Minibinder recognition of a Vibrio dephospho-CoA kinase/protein folding accessory domain-containing protein

The binder covers an exposed strand edge on the target, the hydrophobic side chains beside it and the surrounding loops, with a helix at either end. The target is a dephospho-CoA kinase/protein folding accessory domain-containing protein from Vibrio, and the sequence used may be just one domain of it.

Target sequence: MTLGLAHSEVVLADYDSDWKKEFERVKQELVAQTKVHTSRIQHIGSTAIEGLRAKPIIDIALGISVFSDLNPELELQLKAIGFLRLKVEMSDRVVFAKFTDDSYLIKTHYLHVMPFESDLWHDLMYFRNQLINSAELRSAYSKLKSQAASTNRHIDDYTDTKTEFVASVCQQRKQQCIR

Starting binder, 65 residues: MIRIFIEDNVVEFRDDDGNTEIFRFRSEEEARRYVEEFIERYEDGDPVVVYLDGDPVVIVVEDPQ

Backbone model:
């Protein structure tokens, strides 16, 4: 299984069907350790999309009812299965990372903890599902990522380009939900 | 990577090149507060892992992409 990326490394790997199996393995650890219902644990990001080249890091969404549910007990439970909290300021989520070993040099998973069925939650599910169901979107996104990764662009330019594409796809969801 | 070890009233900074620096404080509380202030002001550079009594408690990295 192709999995893991060093800090600051930007490398794309061909889709690996074992990524789904690894997600399922970690999902079962999460359920066993935290008792969170399986519907609140989702495989997200590019590794959840069959046939799509991706950074070999598995992104997982964990939906909690309110942010205060991410209490010291839950953090200890996550740590018991190898998730260490990232010191990063985000208004809509808290992020944890899992590593190959206790050196913490190679990241293998990100756990994104957010309110269940928040706008962020729905955008993440919508983006994944749209790309799963559209070869055209997968091809466009794959070409975009390959072009951005192969140019002399700054890493921020690479990230900005992906963000614009993701936003354009998720804008369709927002238009569909206008009432 | 920078590793910061808090053990009692002692803080050790260790990098991957074998460099170390050791600071002694009057109490464990002062040692923990010093490290908390350091990581709050840490803007960029190598990733940082903080250990409390040998137990990793937080990692400082660039934002997930």
């Amino acid at each position: 299984m192709t999995l893991g990326l060093a800090h600051s490394e930007v490398v794309l790997a061909d889709y690996d069907s074992d990524w789904k199996k690894e997600f399922e393995r970690v999902k079962q650890e999460l359920v066993a350790q935290t008792k969170v219902h399986t519907s609140r644990i989702q495989h997200i990001g590019s590794t959840a999309i069959e046939g799509l080249r991706a950074k070999p890091i598995i992104d997982i969404a964990l939906g909690i009812s309110v942010f205060s549910d991410l209490n010291p007990e839950l953090e200890l439970q996550l740590k018991a299965i190898g998730f260490l909290r990232l010191k990063v300021e985000m208004s809509d989520r808290v992020v944890f990372a899992k590593f190959t070993d206790d050196s913490y040099l190679i990241k293998t998973h990100y756990l994104h903890v957010m309110p269940f069925e928040s706008d962020l939650w729905h955008d993440l599910m919508y983006f994944r599902n749209q790309l799963i169901n559209s070869a055209e979107l997968r091809s466009a996104y794959s070409k975009l990522k390959s072009q951005a990764a192969s140019t002399n662009r700054h890493i921020d330019d690479y990230t900005d380009t992906k963000t614009e594409f993701v936003a354009s796809v998720c804008q369709q969801r927002k238009q569909q939900c206008i009432r | 990577m920078i590793r910061i070890f808090i053990e009692d009233n002692v803080v050790e900074f260790r990098d991957d090149d074998g460099n170390t620096e050791i600071f002694r404080f009057r109490s464990e509380e002062e040692a923990r507060r010093y490290v908390e202030e350091f990581i709050e002001r840490y803007e960029d550079g190598d990733p940082v892992v903080v250990y409390l009594d040998g137990d990793p408690v937080v990692i400082v990295v660039e934002d997930p992409q």

The binder lays its fifth strand alongside the target's Arg85 and Lys87. All structures and effects described here come from computational prediction, not from measurement. Each round changes the binder and is compared with the baseline, the best design up to that point.

Round 1. Methionine 1 to serine is paired with arginine 3 to proline. The methionine rests on the target's Tyr104 and Leu105, and the arginine hydrogen-bonds to the backbone of its Ser103. The variant is predicted to bind far worse, and no reliable pose emerges. Serine offers little hydrophobic surface, while proline cannot donate a hydrogen bond and may distort the first strand, so either could be responsible.

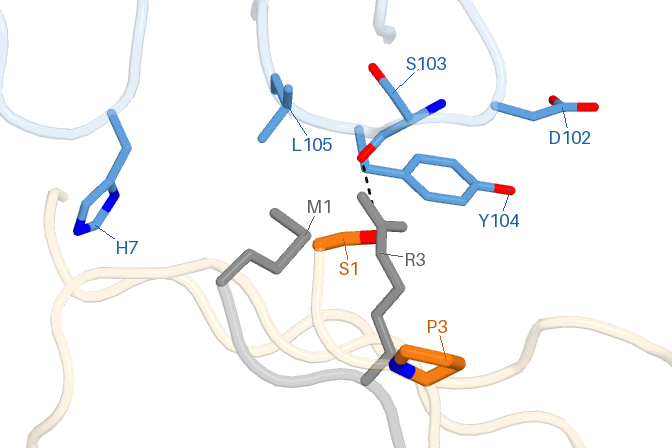
Methionine 1 to serine and arginine 3 to proline near the target's Ser103, Tyr104 and Leu105, with old side chains gray, new ones orange and target residues blue. Each close-up shows one of several predicted models, with close polar atoms joined by dashes; the text goes by what most predictions agree on, which may be fewer bonds.

Round 2. The changes are tyrosine 51 to alanine and isoleucine 59 to tryptophan. The tyrosine, in the fourth strand, touches the target's Tyr104. The isoleucine, in the fifth, meets the target's Leu84, Leu86 and Phe99 and pairs its backbone with Arg85 and Lys87. Predicted binding is much worse, with no dependable placement. Alanine may leave a gap, or tryptophan may crowd the paired strands.

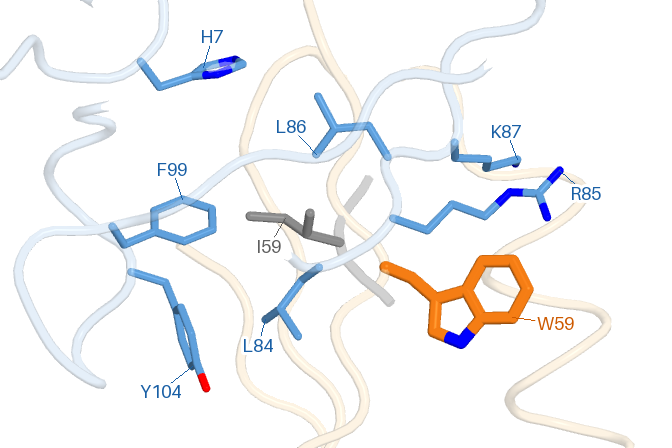
Isoleucine 59 to tryptophan among the target's Leu84, Leu86, Phe99 and Tyr104.

Round 3. Proline 56 to glutamine accompanies valine 58 to threonine. The proline lies against the target's Leu84 and Tyr104 and makes a main-chain hydrogen bond to Lys79, while the valine leans on the target's Lys87. This pair is predicted to bind far worse, and its position is uncertain. Both changes put polar groups at nonpolar contacts, a plausible cost.

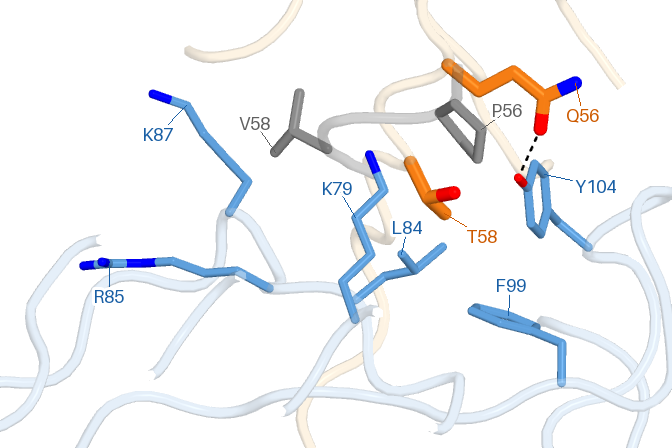
Proline 56 to glutamine and valine 58 to threonine, with the target's Lys79, Leu84, Lys87 and Tyr104.

Round 4. Valine 57 to lysine comes with isoleucine 59 to methionine. The valine only grazes the target's Lys79 and Leu84, whereas the isoleucine sits on its Leu84, Leu86 and Phe99. The design is predicted to bind better and becomes the baseline. The methionine keeps the backbone pairing, Leu86 and Phe99, and trades Leu84 for the target's His7 and Tyr104. Its flexible chain may suit this patch, though neither change is tested alone. The gain comes despite a few lost contacts elsewhere and new like-charge approaches, of binder Lys57 to target Lys79 and binder Asp63 to target Asp156.

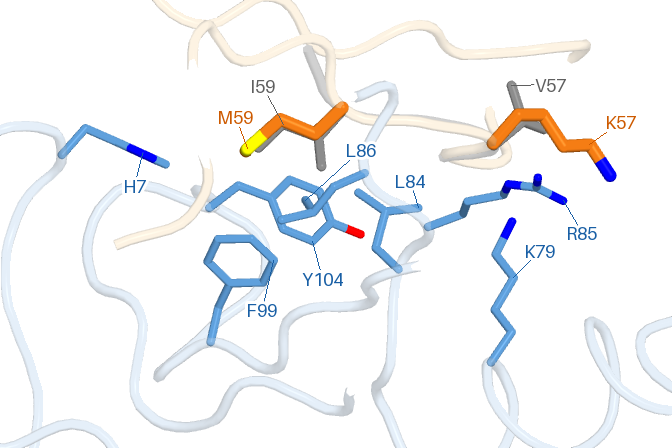
Isoleucine 59 to methionine and valine 57 to lysine, with the target's His7, Lys79, Leu86, Phe99 and Tyr104.

Round 5. Aspartate 55 to leucine is combined with glutamine 65 to tryptophan. The aspartate forms a salt bridge with the target's Lys79, and the terminal glutamine hydrogen-bonds to its Lys55 and Tyr110 and touches Ile155. The result is predicted to bind much worse and has no trustworthy pose. Losing the salt bridge is a likely cost, although the bulky tryptophan may also interfere.

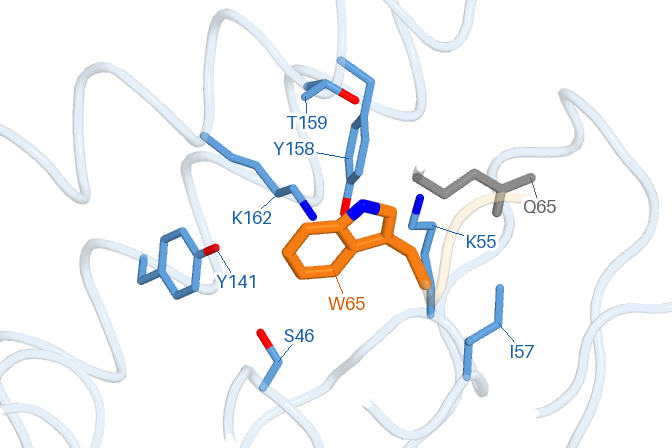
Glutamine 65 to tryptophan, overlaid on the earlier design's pose, near the target's Lys55, Tyr158 and Thr159.

Round 6. This round takes arginine 3 to glutamate and valine 58 to alanine. The arginine bonds to the backbone of the target's Ser103, and the valine contacts its Lys87. The prediction is for far worse binding, without a settled pose. Glutamate cannot replace arginine as a hydrogen-bond donor and alanine has less surface to offer, so both are suspects.

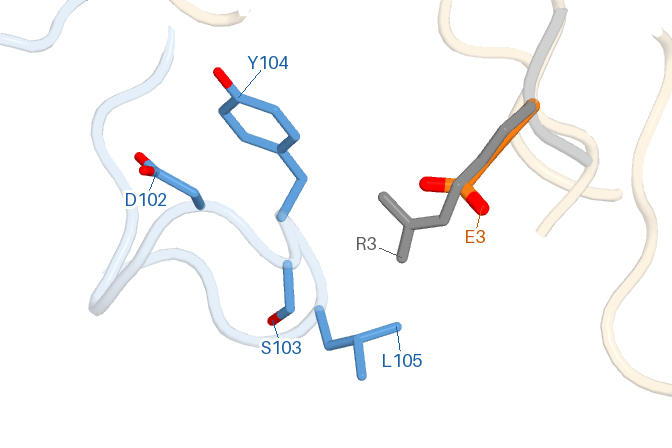
Arginine 3 to glutamate, overlaid on the earlier design's pose, beside the target's Asp102 and Ser103.

Round 7. The single change is valine 58 to tyrosine, at a fifth-strand position that touches the target's Lys87. The variant is predicted to bind better and is carried forward. The tyrosine now lies against both Arg85 and Lys87 of the target. Their long side chains have hydrocarbon stems and positive tips, both good partners for an aromatic ring, which probably explains the gain.

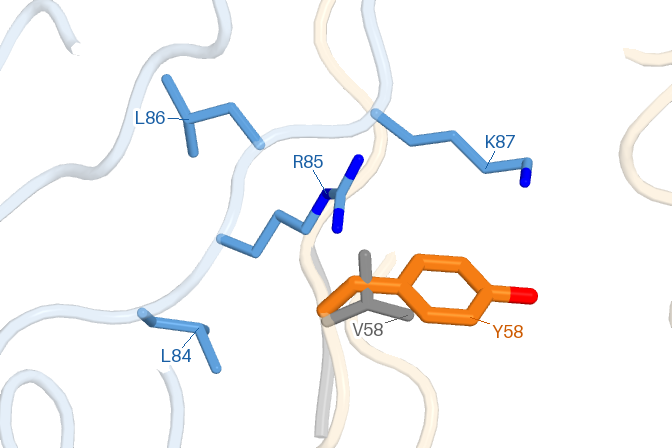
Valine 58 to tyrosine beside the target's Arg85 and Lys87.

Round 8. Proline 56 to valine alters a residue that now nestles against the target's Lys79 and Tyr104, with a main-chain hydrogen bond to the former. Binding is predicted to be worse. Valine keeps that bond and Tyr104 and exchanges packing on Lys79 for Leu84. Elsewhere, binder Val61 gains a backbone bond with target Lys87, but binder Met59 loses target Tyr104 and binder Ile39 loses Lys87. The proline ring may help hold the strand in a favorable shape.

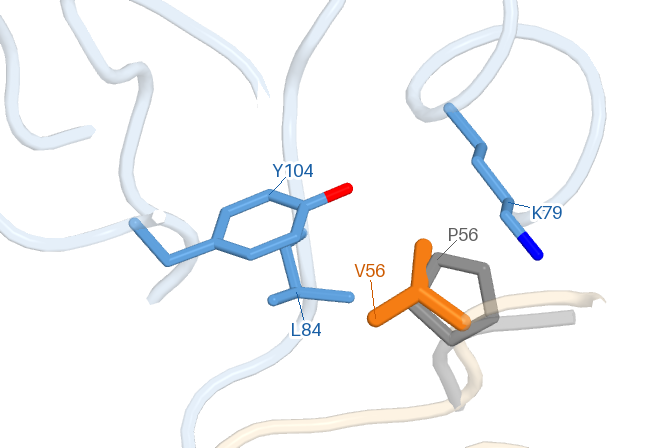
Proline 56 to valine, with the target's Lys79, Leu84 and Tyr104.

Round 9. Methionine 1 to tryptophan is tried with arginine 3 to lysine. The original residues engage a target loop, methionine at Tyr104 and Leu105 and arginine at the Ser103 backbone. The pair is predicted to bind far worse. Tryptophan retains only Leu105, and lysine merely brushes the target's Asp102 and Ser103. Preserving hydrophobicity and charge appears insufficient here, perhaps because the loop requires particular shapes.

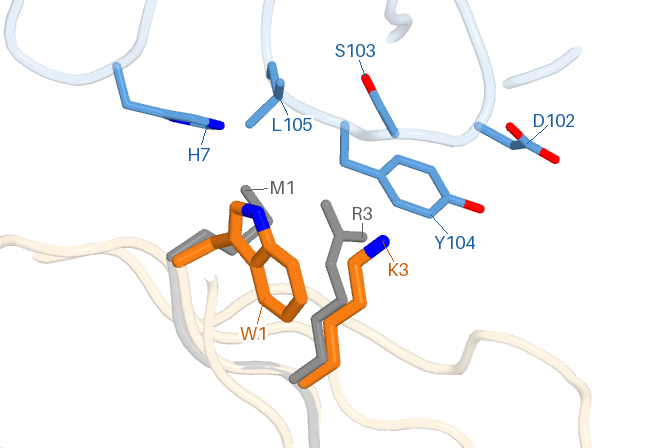
Methionine 1 to tryptophan and arginine 3 to lysine along the target's Asp102, Ser103, Tyr104 and Leu105.

Round 10. In the binder's tail, proline 64 to valine joins glutamine 65 to leucine. The proline contacts the target's Met90, Val95 and Tyr110, with a main-chain hydrogen bond to the last, and the glutamine's backbone bonds to the target's Lys55. This version is predicted to bind better, and both changes enter the baseline. Those hydrogen bonds disappear, but valine keeps all three packing partners and leucine meets the target's Ile155. Binder Val61 also gains a backbone bond with target Lys87 and a contact with Val88. The new tail may let the strand pair further, though the credit cannot be divided.

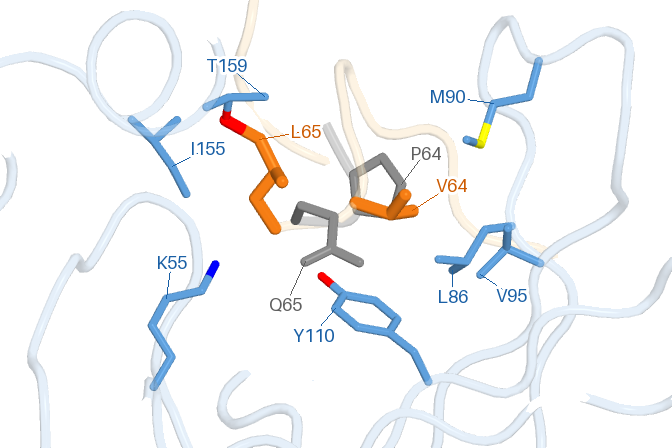
Proline 64 to valine and glutamine 65 to leucine, with the target's Met90, Val95, Tyr110 and Ile155.

Round 11. Methionine 1 to tyrosine goes with methionine 59 to aspartate. The first methionine touches the target's Tyr104 and Leu105, and the second spans its His7, Leu86, Phe99 and Tyr104. Much worse binding is predicted, and the binder cannot be placed with confidence. Burying a charge in a hydrophobic patch is probably expensive, but the tyrosine may contribute too.

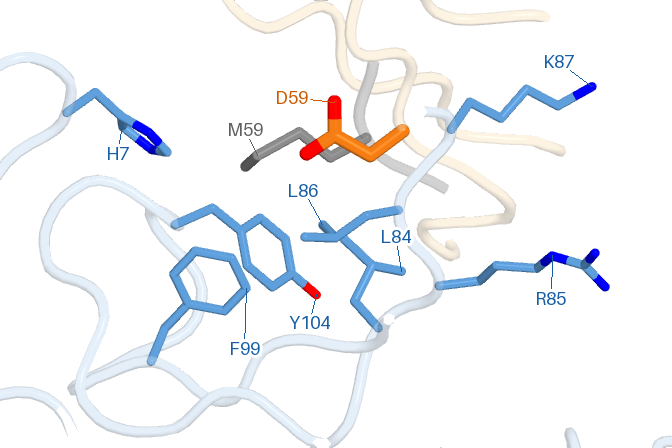
Methionine 59 to aspartate, overlaid on the earlier design's pose, among the target's His7, Leu86, Phe99 and Tyr104.

Round 12. The changes are aspartate 55 to glutamate and tyrosine 58 to asparagine. The aspartate pairs with the target's Lys79, and the tyrosine covers its Arg85 and Lys87. The variant is predicted to bind far worse and yields no reliable pose. Asparagine gives up the ring that helps in round 7, while glutamate keeps its charge but may misalign the salt bridge.

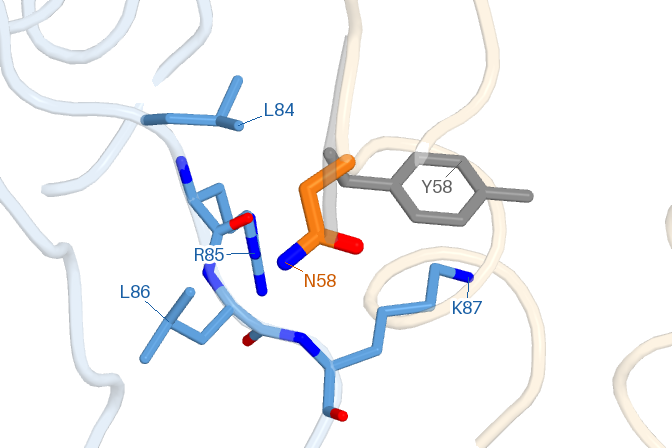
Tyrosine 58 to asparagine, overlaid on the earlier design's pose, near the target's Arg85 and Lys87.

Round 13. Leucine 65 to methionine replaces the last residue, which rests on the target's Ile155. Predicted binding is about the same, and the leucine stays. Methionine leaves Ile155 and makes a main-chain hydrogen bond to the target's Lys55, suggesting that the chain end has several comparable arrangements.

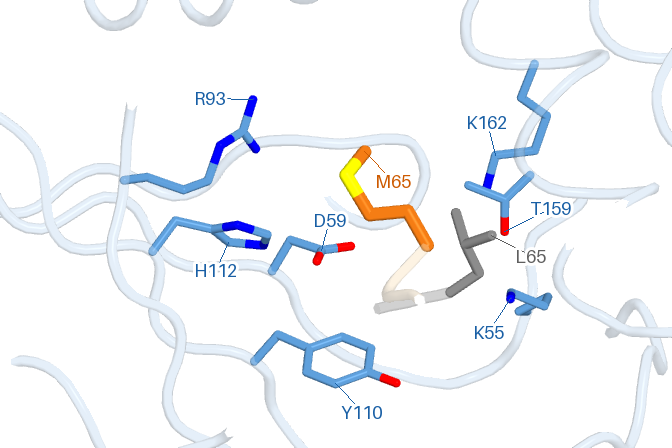
Leucine 65 to methionine, with the target's Lys55, Tyr110 and Thr159.

Round 14. Lysine 57 to leucine is paired with leucine 65 to asparagine. The lysine lies near the like charge of the target's Lys79, and the outgoing leucine touches its Ile155. The design is predicted to bind about as well as the baseline, which is retained. The new leucine skims the target's Lys79, Leu84 and Arg85, and asparagine still meets Ile155. Unless the effects cancel, neither the repulsion nor a hydrophobic last residue matters much.

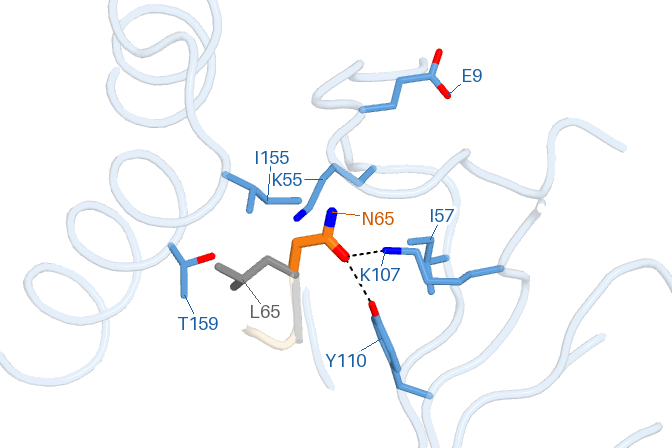
Leucine 65 to asparagine near the target's Lys55, Tyr110 and Ile155.

Round 15. Glutamate 12 to threonine accompanies glutamate 62 to lysine. The former, in the second strand, has no lasting target contact, and the latter sits near the target's negative Asp156. Binding is predicted to be essentially unchanged, so neither is kept. Threonine stays clear of the target, lysine only grazes its Val88, and binder Val60 picks up target Lys87. No salt bridge replaces the repulsion, which may be weak in this loop.

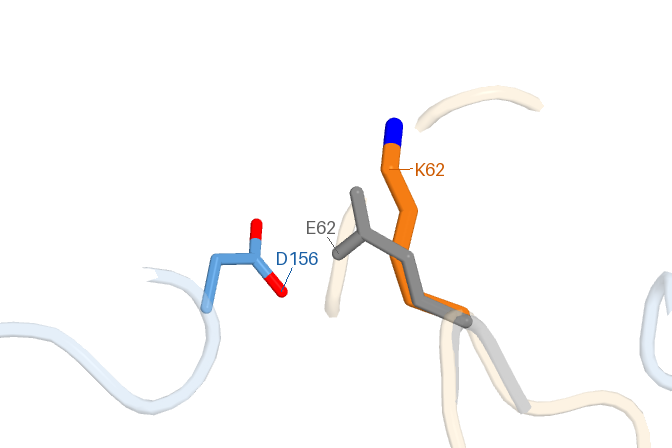
Glutamate 62 to lysine, with the target's Asp156.

Round 16. Leucine 65 to valine shortens the side chain that meets the target's Ile155. The variant is predicted to bind much as before, and the baseline stands. Valine keeps Ile155, adds packing on the target's Lys55 and forms main-chain hydrogen bonds to Lys55 and Tyr110. The extra contacts do not account for the level outcome.

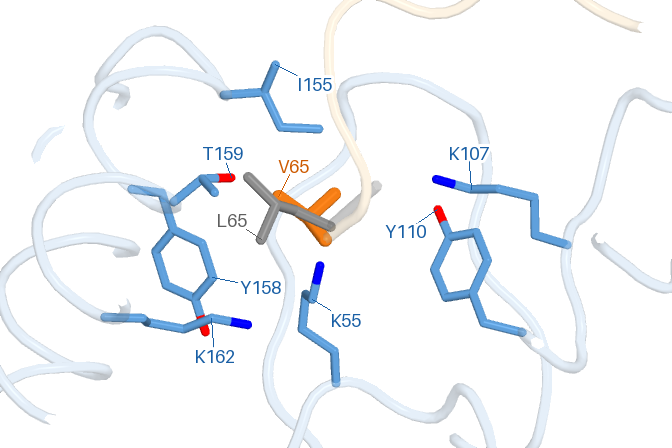
Leucine 65 to valine among the target's Lys55, Tyr110 and Ile155.

Round 17. Valine 49 to glycine is combined with lysine 57 to leucine. The valine, in the fourth strand, presses on the target's Tyr104, and the lysine neighbors its Lys79. This pair is predicted to bind worse. Glycine makes no steady contact and leucine only slight ones. Binder Pro56 regains target Leu84, but binder Asp55 loses its salt bridge to Lys79. Since the same leucine is tolerated in round 14, glycine is the likelier cause, removing packing and perhaps loosening the sheet.

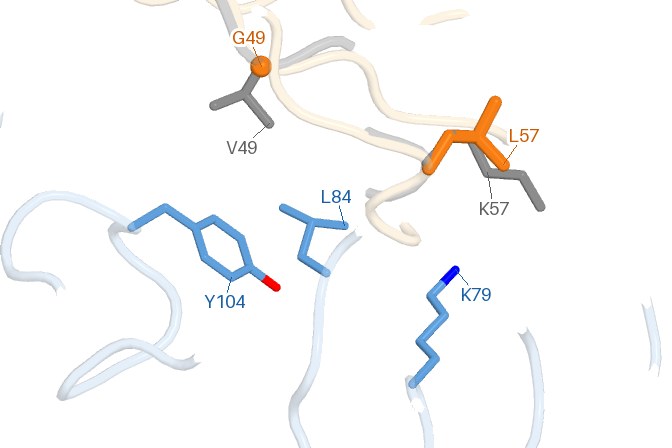
Lysine 57 to leucine and valine 49 to glycine, with the target's Lys79, Leu84 and Tyr104.

Round 18. Methionine 59 to phenylalanine is made alone, at the residue lying across the target's His7, Leu86, Phe99 and Tyr104. It is predicted to bind far worse. Phenylalanine keeps these partners and the backbone pairing, and both it and binder Pro56 reach the target's Leu84. However, binder Tyr58 loses target Arg85 and binder Val61 loses target Leu86. The rigid ring probably fits at the expense of its neighbors.

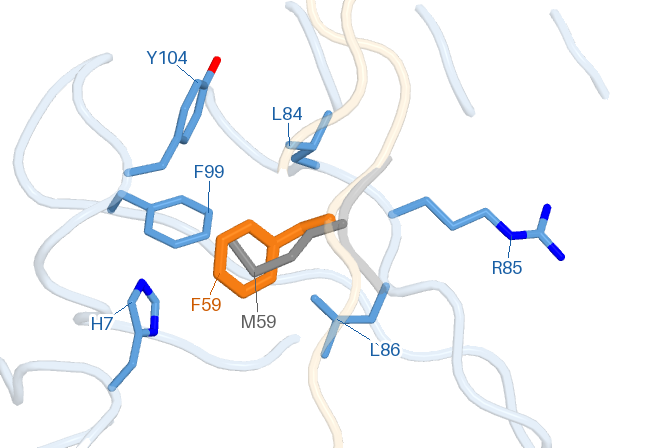
Methionine 59 to phenylalanine among the target's His7, Leu84, Leu86, Phe99 and Tyr104.

The best design overall is that of round 10, carrying binder residues Lys57, Tyr58, Met59, Val64 and Leu65. It is predicted to bind far better than the starting design, with a confidently modelled interface.

Final binder: MIRIFIEDNVVEFRDDDGNTEIFRFRSEEEARRYVEEFIERYEDGDPVVVYLDGDPKYMVVEDVL

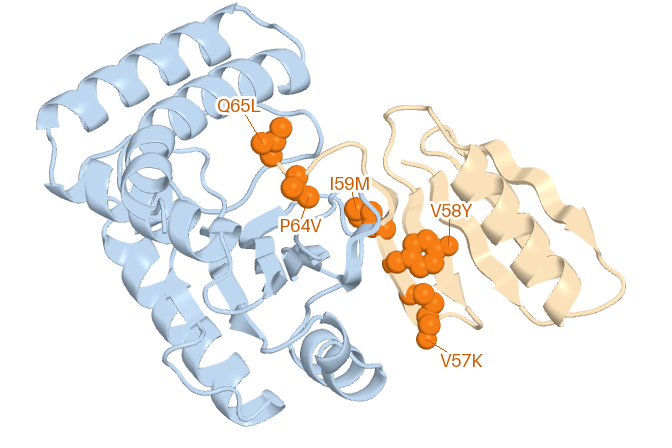
The final complex, with the target pale blue, the binder pale orange and side chains that differ from the start shown as orange spheres.

For this target, the predictions favor a binder strand that pairs with the backbone of the target's Arg85 and Lys87 through positions 59 and 61. Position 59 suits a nonaromatic hydrophobic side chain, methionine in the best design, against the target's His7, Leu86, Phe99 and Tyr104. Position 58 gains from tyrosine across the target's Arg85 and Lys87, the only improvement traced to a single change.

Around this core, the predictions favor keeping binder Pro56, binder Asp55 opposite target Lys79, binder Arg3 at target Ser103, and binder Met1, Val49 and Tyr51 around target Tyr104. Apart from the proline, the evidence for these comes from paired changes. In the tail, valine at 64 suits the target's Met90, Val95 and Tyr110, while positions 57, 62 and 65 appear more forgiving.

The clearest things to avoid are phenylalanine at 59 and valine at 56. Tryptophan or aspartate at 59, small or polar replacements at 58, and stripping side chains from around the target's Tyr104 also accompany worse predicted binding. Added contacts and relieved charges do not by themselves improve the prediction, which seems to depend more on the fit of the whole strand.